Client: A phenylalanine sits on a strand of my target, 6,7-dimethyl-8-ribityllumazine synthase from Bacteroidota, at a site it shares with neighboring helices. What does a minibinder need there?

The target is: MATALKNLNDYNKANFADVSDKKVGIVVAEWHNEITDVLCTGAIDTLLKHGIKKENIFRNTVPGSFELTLGAQFLALQPEIDAVICIGVVIKGDTKHDDYINHAVANGLTNVALKFNKPVAFGLVTTNNLEQALDRAGGKHGNKGVEAAAAVIGMLSF

My 63-residue starting binder is: MRFEFENKFGESFSFFVDIPEDFTERDFNILMFAADEAGALVSDNFDPEEIRESVRRQLEAAQ

Backbone model:
């Protein structure tokens, strides 16, 4: 997977014209927006770097990661949207239902992707504390939003 | 249909999706991508190749 993502980046540079007309929707959770904004910036920068036009990137917000499924469905049902990126953060211990959120989101987003026949990338970070989440938003371990955007670019070649 | 996944560390996830009657190769690729994304959301310990192979096996078993 990591090798495929690196090769995807090289592949997409050779095929920039192939994605220049693609339209991508991004749904971003407001919960912990100090992190989700950084993830979203990484995703947008990655889409632009690979030739997707700024006017073809559509951004919506929802209150938290639990609402990502509805936000993704709203974007995916629009015929002009080719793919969806979901961005959120789940900090274990913030709520009693942290495991439920990840499973509910995974189930909901998979149904959206299959129902609308469109790629849906999960740019969600799940960590034990806020410091770990900040590290996953552009620190030592990269940016999950960048990874999600790269994955979507790969799927747009279908 | 219900898809269930478990890794060698005992971590698990599942989802329930409506499989279209006319299930195309594109639907299959979308499902595999979504399952891989779901696994990565749950834990870093899920192997994407094992998830994809599991999707194939579960689809075949459900015929």
């Amino acid at each position: 997977m990591a090798t495929a993502l690196k090769n995807l980046n090289d592949y997409n540079k050779a095929n920039f014209a192939d994605v220049s007309d693609k339209k991508v929707g991004i749904v971003v959770a407001e919960w912990h927006n100090e992190i989700t904004d950084v993830l979203c910036t990484g995703a947008i920068d990655t889409l632009l770097k690979h030739g997707i036009k700024k006017e073809n990137i559509f951004r919506n917000t929802v209150p938290g990661s639990f609402e990502l499924t509805l936000g993704a469905q709203f974007l995916a049902l629009q015929p002009e949207i080719d793919a969806v990126i979901c961005i959120g953060v789940v900090i274990k211990g913030d709520t009693k239902h942290d495991d439920y959120i990840n499973h509910a989101v995974a189930n909901g987003l998979t149904n959206v992707a299959l129902k609308f026949n469109k790629p849906v990338a999960f740019g969600l970070v799940t960590t034990n504390n806020l410091e770990q989440a900040l590290d996953r938003a552009g620190g030592k371990h990269g940016n999950k939003g960048v990874e999600a955007a790269a994955a979507v670019i790969g799927m747009l070649s279908f | 249909m219900r898809f269930e996944f478990e890794n060698k560390f005992g971590e698990s996830f599942s989802f329930f999706v409506d499989i279209p009657e006319d299930f195309t190769e594109r639907d299959f690729n979308i499902l595999m991508f979504a399952a891989d994304e779901a696994g990565a959301l749950v834990s870093d310990n899920f192997d994407p190749e094992e998830i994809r192979e599991s999707v194939r096996r579960q689809l075949e078993a459900a015929q």

Consultant: That residue is the target's F122. The binder's first helix lies against it, while the binder's second strand follows the target helix carrying N107 and N111. All structures and binding effects here are computed estimates, with no experimental test behind them. Each variant is compared with the baseline, the best design up to that point.

Client: What happens with S14L, D36V and A40W in the binder?

Consultant: S14 grazes the target's N107; D36 and A40 have no steady partners. The variant scores below the baseline. It has no reliably modeled pose, so contacts cannot explain why.

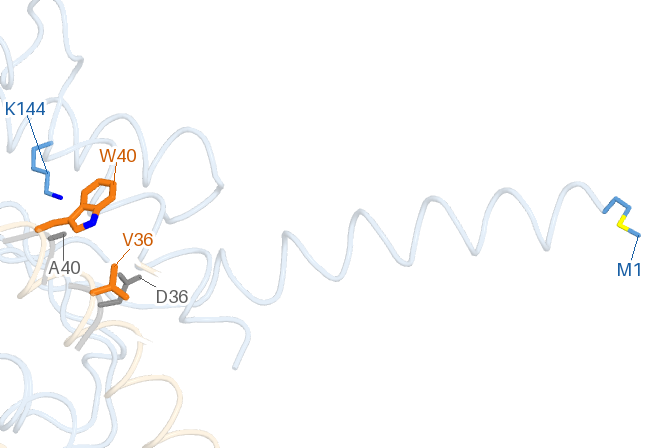
A40W and D36V are shown with target M1 and K144, with old side chains gray, new ones orange and target residues blue. Throughout, dashed lines are the polar contacts of just the one model drawn; the text follows the consensus of the predictions, so the two can differ.

Client: And S12Q with R26V?

Consultant: S12 brushes target H103, while R26, on the helix, hydrogen-bonds to target N117, including its backbone. The pair underperforms in silico. The pose is uncertain, but valine cannot make those side-chain bonds, which may contribute.

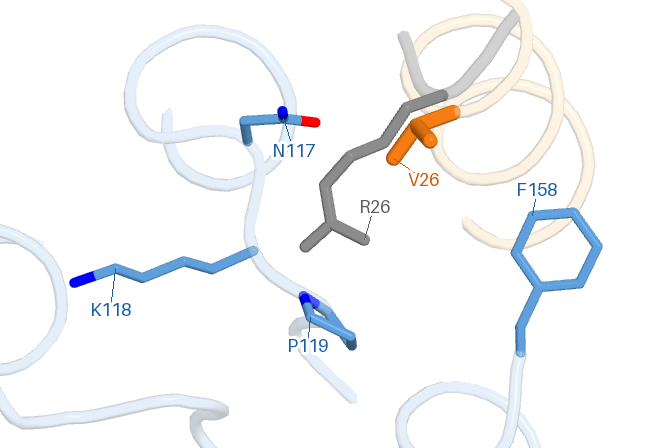
R26V is shown with target N117, K118, P119 and F158.

Client: What about F13S and A38G?

Consultant: F13 lightly touches target H103, and A38 skims A106, T110 and F122. This scores far below the baseline, with no dependable pose. Losing an aromatic side chain and putting glycine in a helix might weaken the binder's own fold.

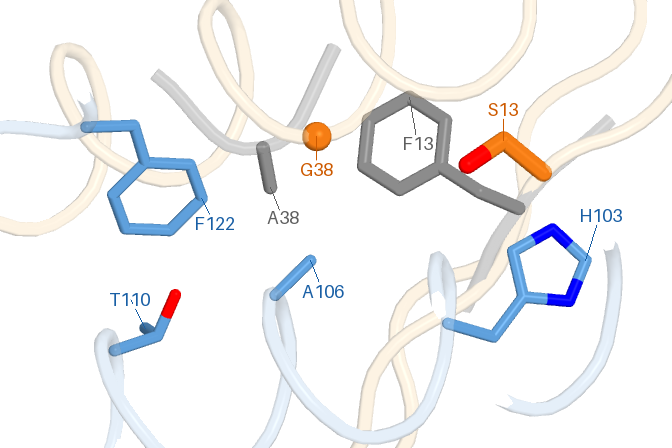
A38G and F13S are shown with target H103, A106, T110 and F122.

Client: How does F15L fare?

Consultant: F15, on the strand, rests against target N107 and T110. Leucine outperforms it in silico and enters the baseline. It packs against A106 and N107, perhaps fitting the helix surface more easily than a ring, although binder V17 and I30 lose some packing.

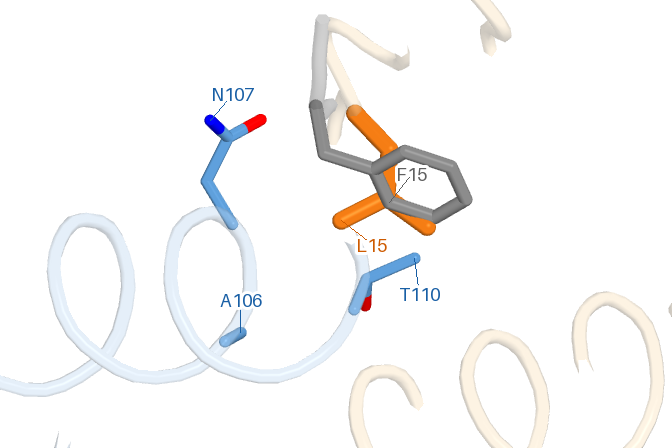
F15L is shown with target A106, N107 and T110.

Client: What does L41R do?

Consultant: L41, on the helix, lies against target F122 and L124. The variant scores far below the baseline. Arginine hydrogen-bonds to both backbones but sits close to target K144, so repulsion and a charge in a nonpolar patch probably outweigh the new bonds.

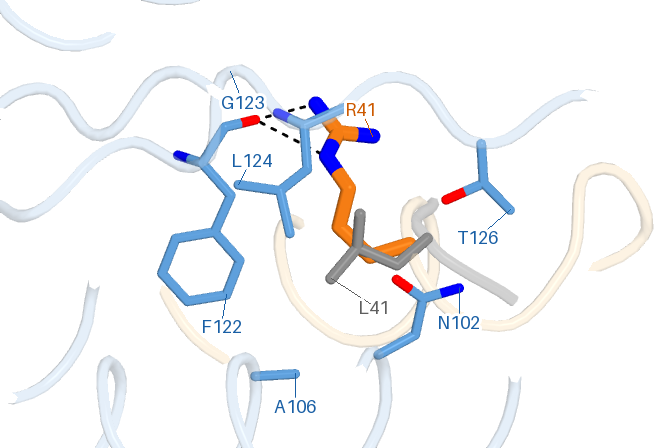
L41R is shown with target N102, F122 and L124.

Client: And I30Y with E37F?

Consultant: I30 contacts target A113, L114, N117 and K118; E37 touches F122 and bonds to its backbone. Together the changes underperform badly in silico. Tyrosine shifts toward P119, M155 and F158, phenylalanine packs without the backbone bond, and binder R26 and D27 lose their bonds to N117. The rings may crowd the helix.

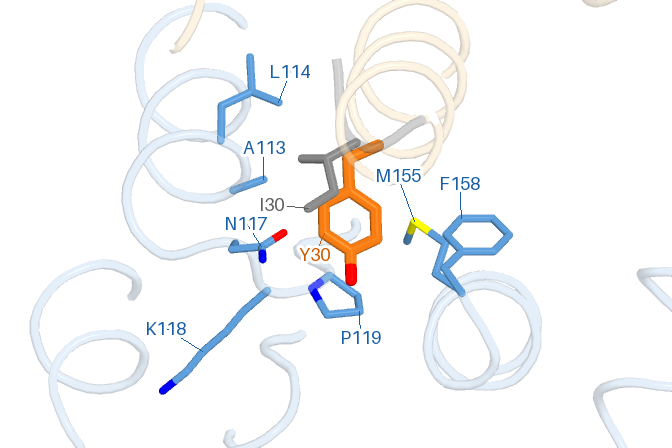
I30Y is shown with target A113, N117, M155 and F158.

Client: What about I30N and A34R?

Consultant: I30 has those same partners, and A34 sits against target T110. The result is below the baseline. N30 bonds to the backbone of target K118, while R34 bonds to that of V120 and packs around T110. These gains apparently fail to repay the lost isoleucine packing and reduced bonding to N117.

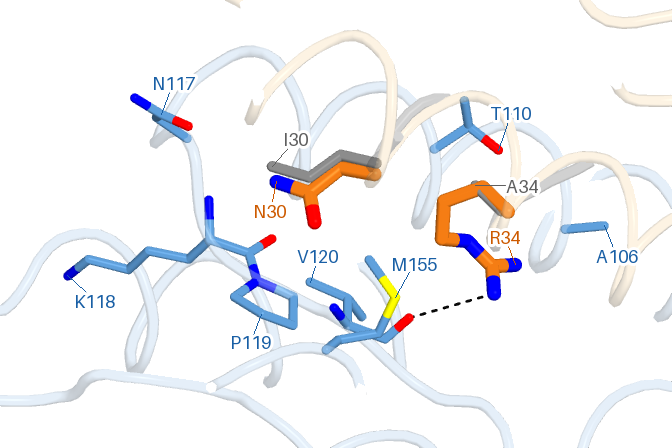
I30N and A34R are shown with target T110, K118 and V120.

Client: How about V17I with I30V?

Consultant: V17 grazes target T110, N111 and L114, while I30 reaches from A113 to K118. This pair underperforms in silico. I17 packs against T110 and L114, but V30 loses N117 and K118. Shorter reach may matter, though either change could be responsible.

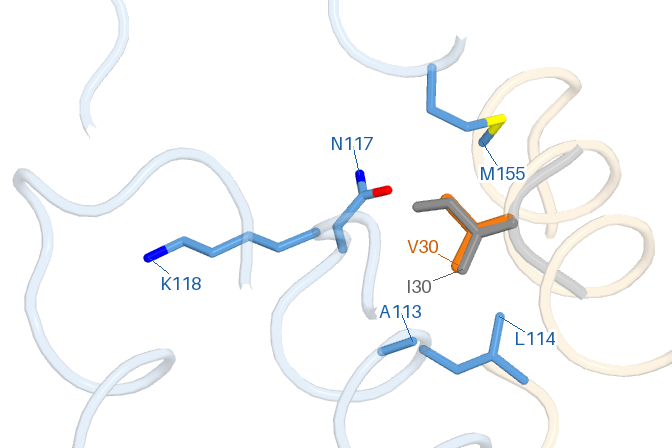
I30V is shown with target A113, L114, N117 and K118.

Client: What comes of F16N and M32V?

Consultant: F16 bonds through its backbone to target N107 and N111; M32 has no steady target contact. The variant scores above the baseline, and both changes carry forward. N16 keeps the bonds, which need no particular side chain, and binder V17 regains packing against T110. The contacts do little to explain the gain.

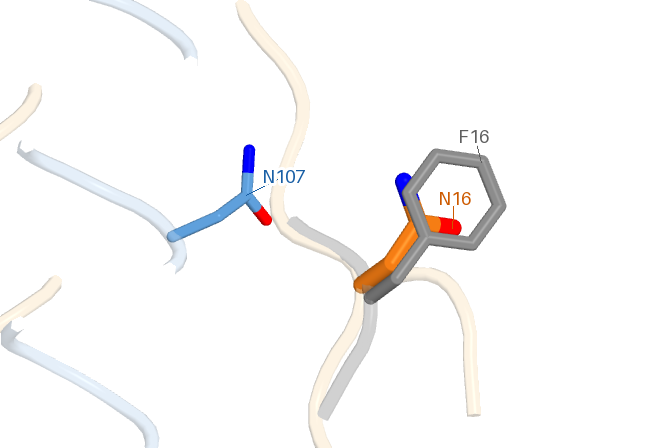
F16N is shown with target N107.

Client: And F33V?

Consultant: F33, on the helix, covers target A121, A151 and M155. Valine scores below it. Of those partners only M155 remains, suggesting that valine is too short to span this nonpolar patch.

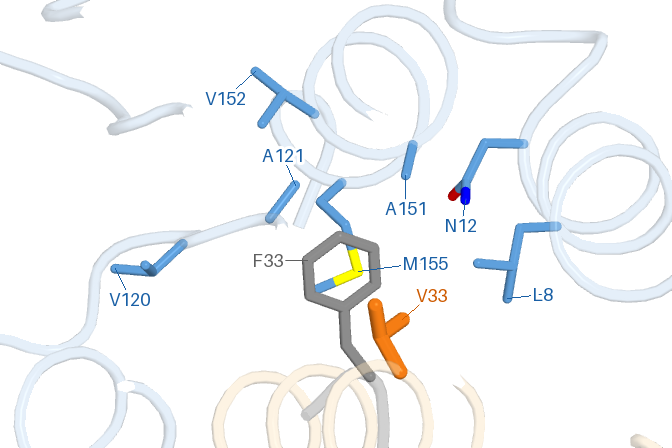
F33V is shown with target A121, A151 and M155.

Client: What about E37L and D44L?

Consultant: E37 touches target F122 and bonds to its backbone; D44, in a loop, has no steady partner. The variant underperforms in silico. L37 packs against A121 and F122 without the bond, L44 finds no partner, and binder L15 loses A106. Leucine may fit poorly at 37, but the loop change could also be costly.

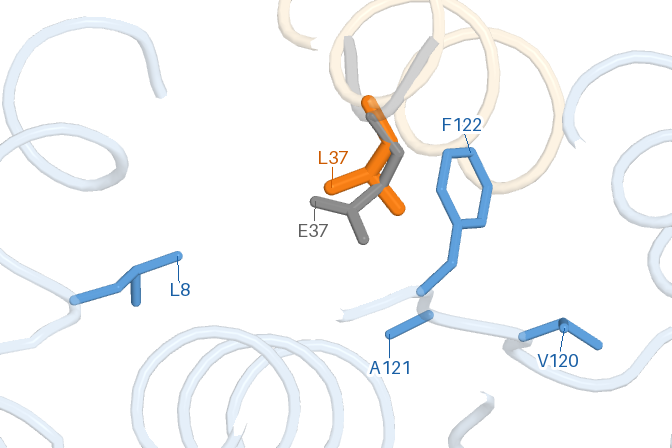
E37L is shown with target A121 and F122.

Client: How do D18Y, I30Q and D44M fare?

Consultant: D18's backbone bonds to target N111, I30 occupies its patch around A113, and D44 is unengaged. These changes score far below the baseline. Y18 keeps the bond, M44 brushes R136, and Q30 contacts A113 and M155 while bonding to V120's backbone. The pose shifts and bonds to N117 are lost, plausibly because glutamine seats the helix differently.

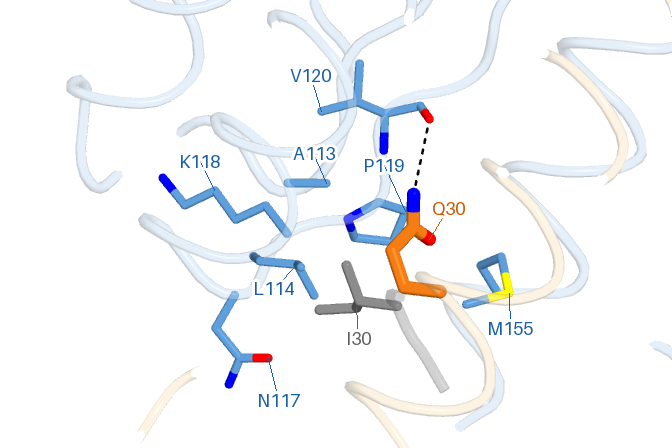
I30Q is shown with target A113, V120 and M155.

Client: What does D36E do?

Consultant: D36 just reaches target N7. The variant scores about level with the baseline, which stays. The pose shifts, but glutamate finds no steady partner, consistent with a peripheral position.

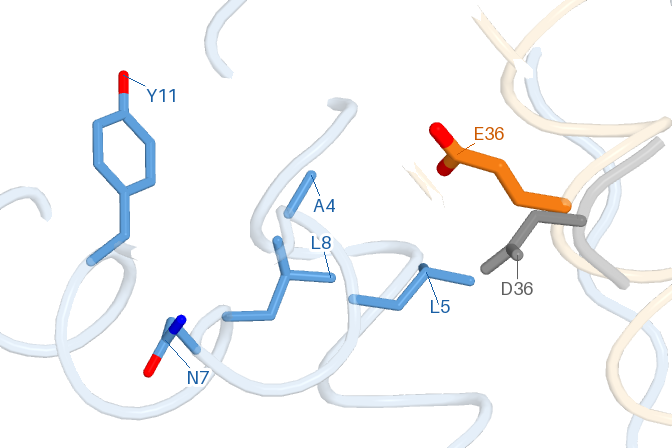
D36E is shown with target N7, L8 and Y11.

Client: And N29L with E37G?

Consultant: N29 skims target M155, and E37 holds its bond to F122's backbone. The pair outperforms in silico and becomes the baseline. L29 packs against F158, while G37 hardly touches F122. Binder F33 gains P119 and V152, and L41 gains F122. Removing bulk may let the helix settle closer, though neither change is tested alone.

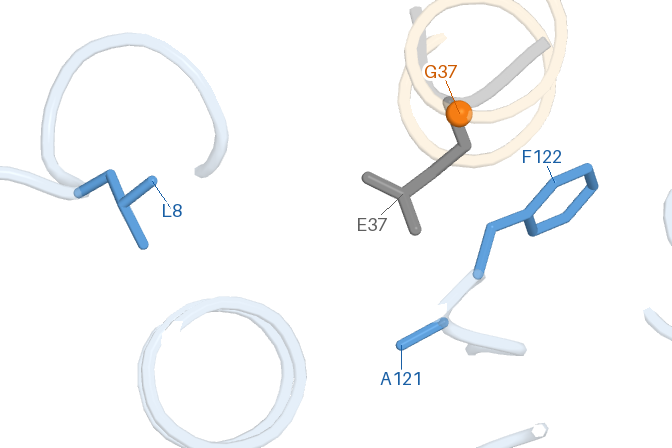
E37G is shown with target L8, A121 and F122.

Client: What about N16D and D36H?

Consultant: N16's backbone bonds to target N107 and N111; D36 lacks a steady partner. The outcome is essentially unchanged, so the baseline stands. D16 keeps the bonds and H36 stays unengaged, which may explain the tolerance, although binder V17 loses L114.

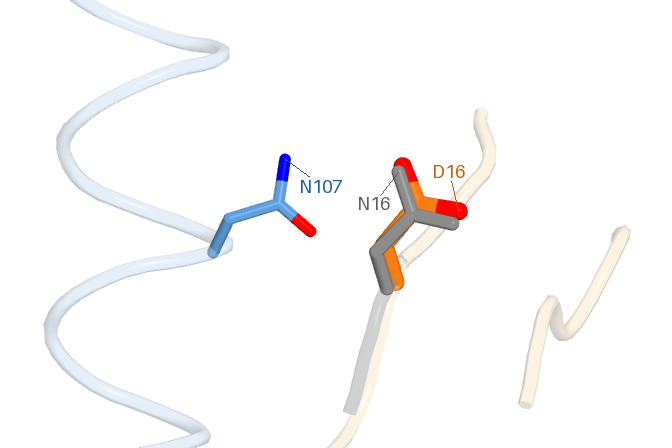
N16D is shown with target N107.

Client: How about D27S, L29N and D36H?

Consultant: D27 hydrogen-bonds to target N117, L29 rests against F158, and D36 remains unengaged. This scores above the baseline, and all three changes carry forward. S27 only brushes L114 and N117, N29 grazes M155, and H36 has no steady partner. These lighter contacts do not explain the improvement.

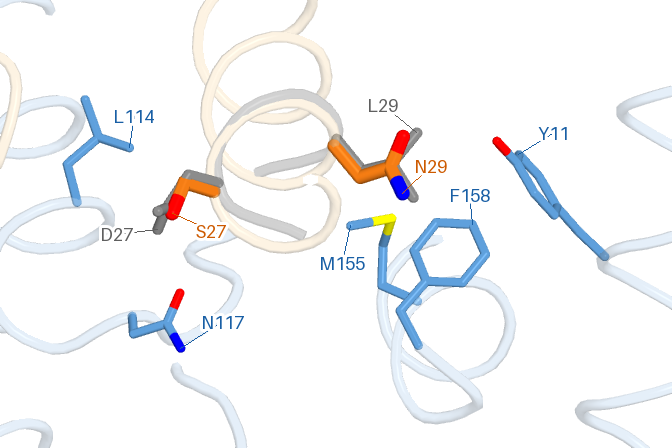
L29N and D27S are shown with target L114, N117, M155 and F158.

Client: What happens with F33W?

Consultant: F33 now contacts target P119, V120, A121, A151, V152 and M155. Tryptophan underperforms in silico. It retains only A151 and M155, and binder V17 loses packing too. Since valine also falls short, the patch seems to favor phenylalanine's size and shape.

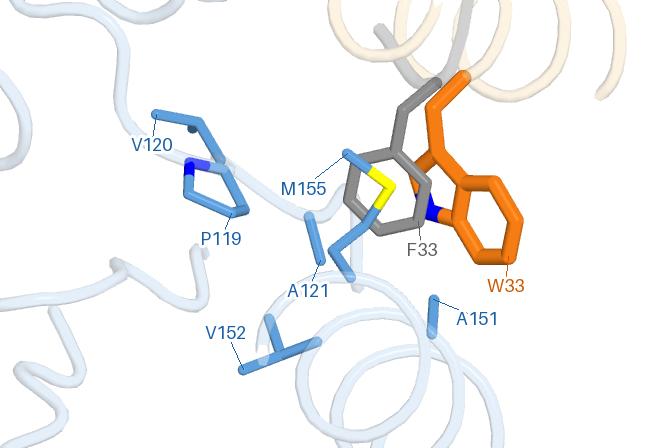
F33W is shown with target P119, A121, A151 and M155.

Client: And V17I on its own?

Consultant: V17 packs against target T110 and L114. The variant scores far below the baseline. Isoleucine keeps only T110, the pose shifts, and binder L41 loses N102. In this background, even one extra carbon may be too much.

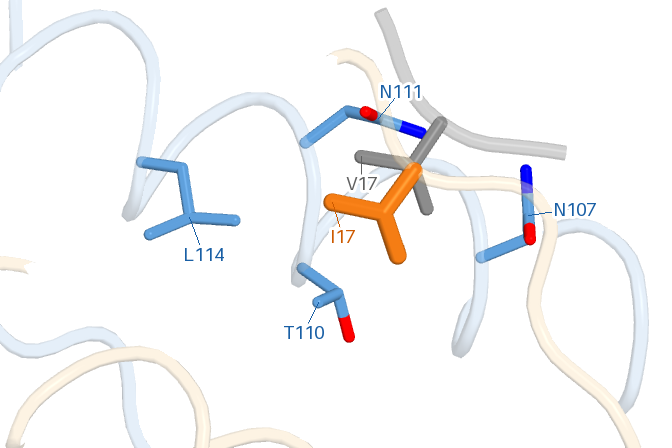
V17I is shown with target T110, N111 and L114.

Client: Which design comes out best overall?

Consultant: The one carrying F15L, F16N, D27S, M32V, D36H and E37G, with position 29 back to asparagine. It scores far above the start, and its interface is predicted with confidence.

Its sequence is: MRFEFENKFGESFSLNVDIPEDFTERSFNILVFAAHGAGALVSDNFDPEEIRESVRRQLEAAQ

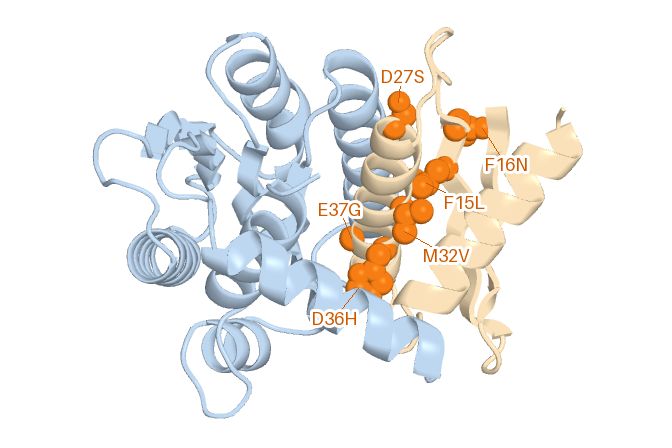
The final complex shows the target in pale blue, the binder in pale orange, and side chains that differ from the start as orange spheres.

Client: So what does this target want from a binder?

Consultant: The predictions favor closely fitted nonpolar side chains. On the binder's strand, that means leucine at 15 against target A106 and N107, and valine at 17 against T110 and L114. Positions 16 and 18 supply backbone bonds to that helix's asparagines.

On the binder's helix, they favor isoleucine at 30 near target A113 and K118, phenylalanine at 33 between A121 and M155, and leucine at 41 against F122 and L124. Binder R26 adds bonds to the backbones of N117 and F158, while L31 meets L114. Small residues at 34 and 37 look suitable, though that evidence, like the evidence for 26 and 30, comes from combined changes.

The predictions argue against extra bulk at 17, resizing 33, polar replacements at 30, and positive charge at 41 near target K144. New hydrogen bonds are not expected to compensate for disturbing that fit.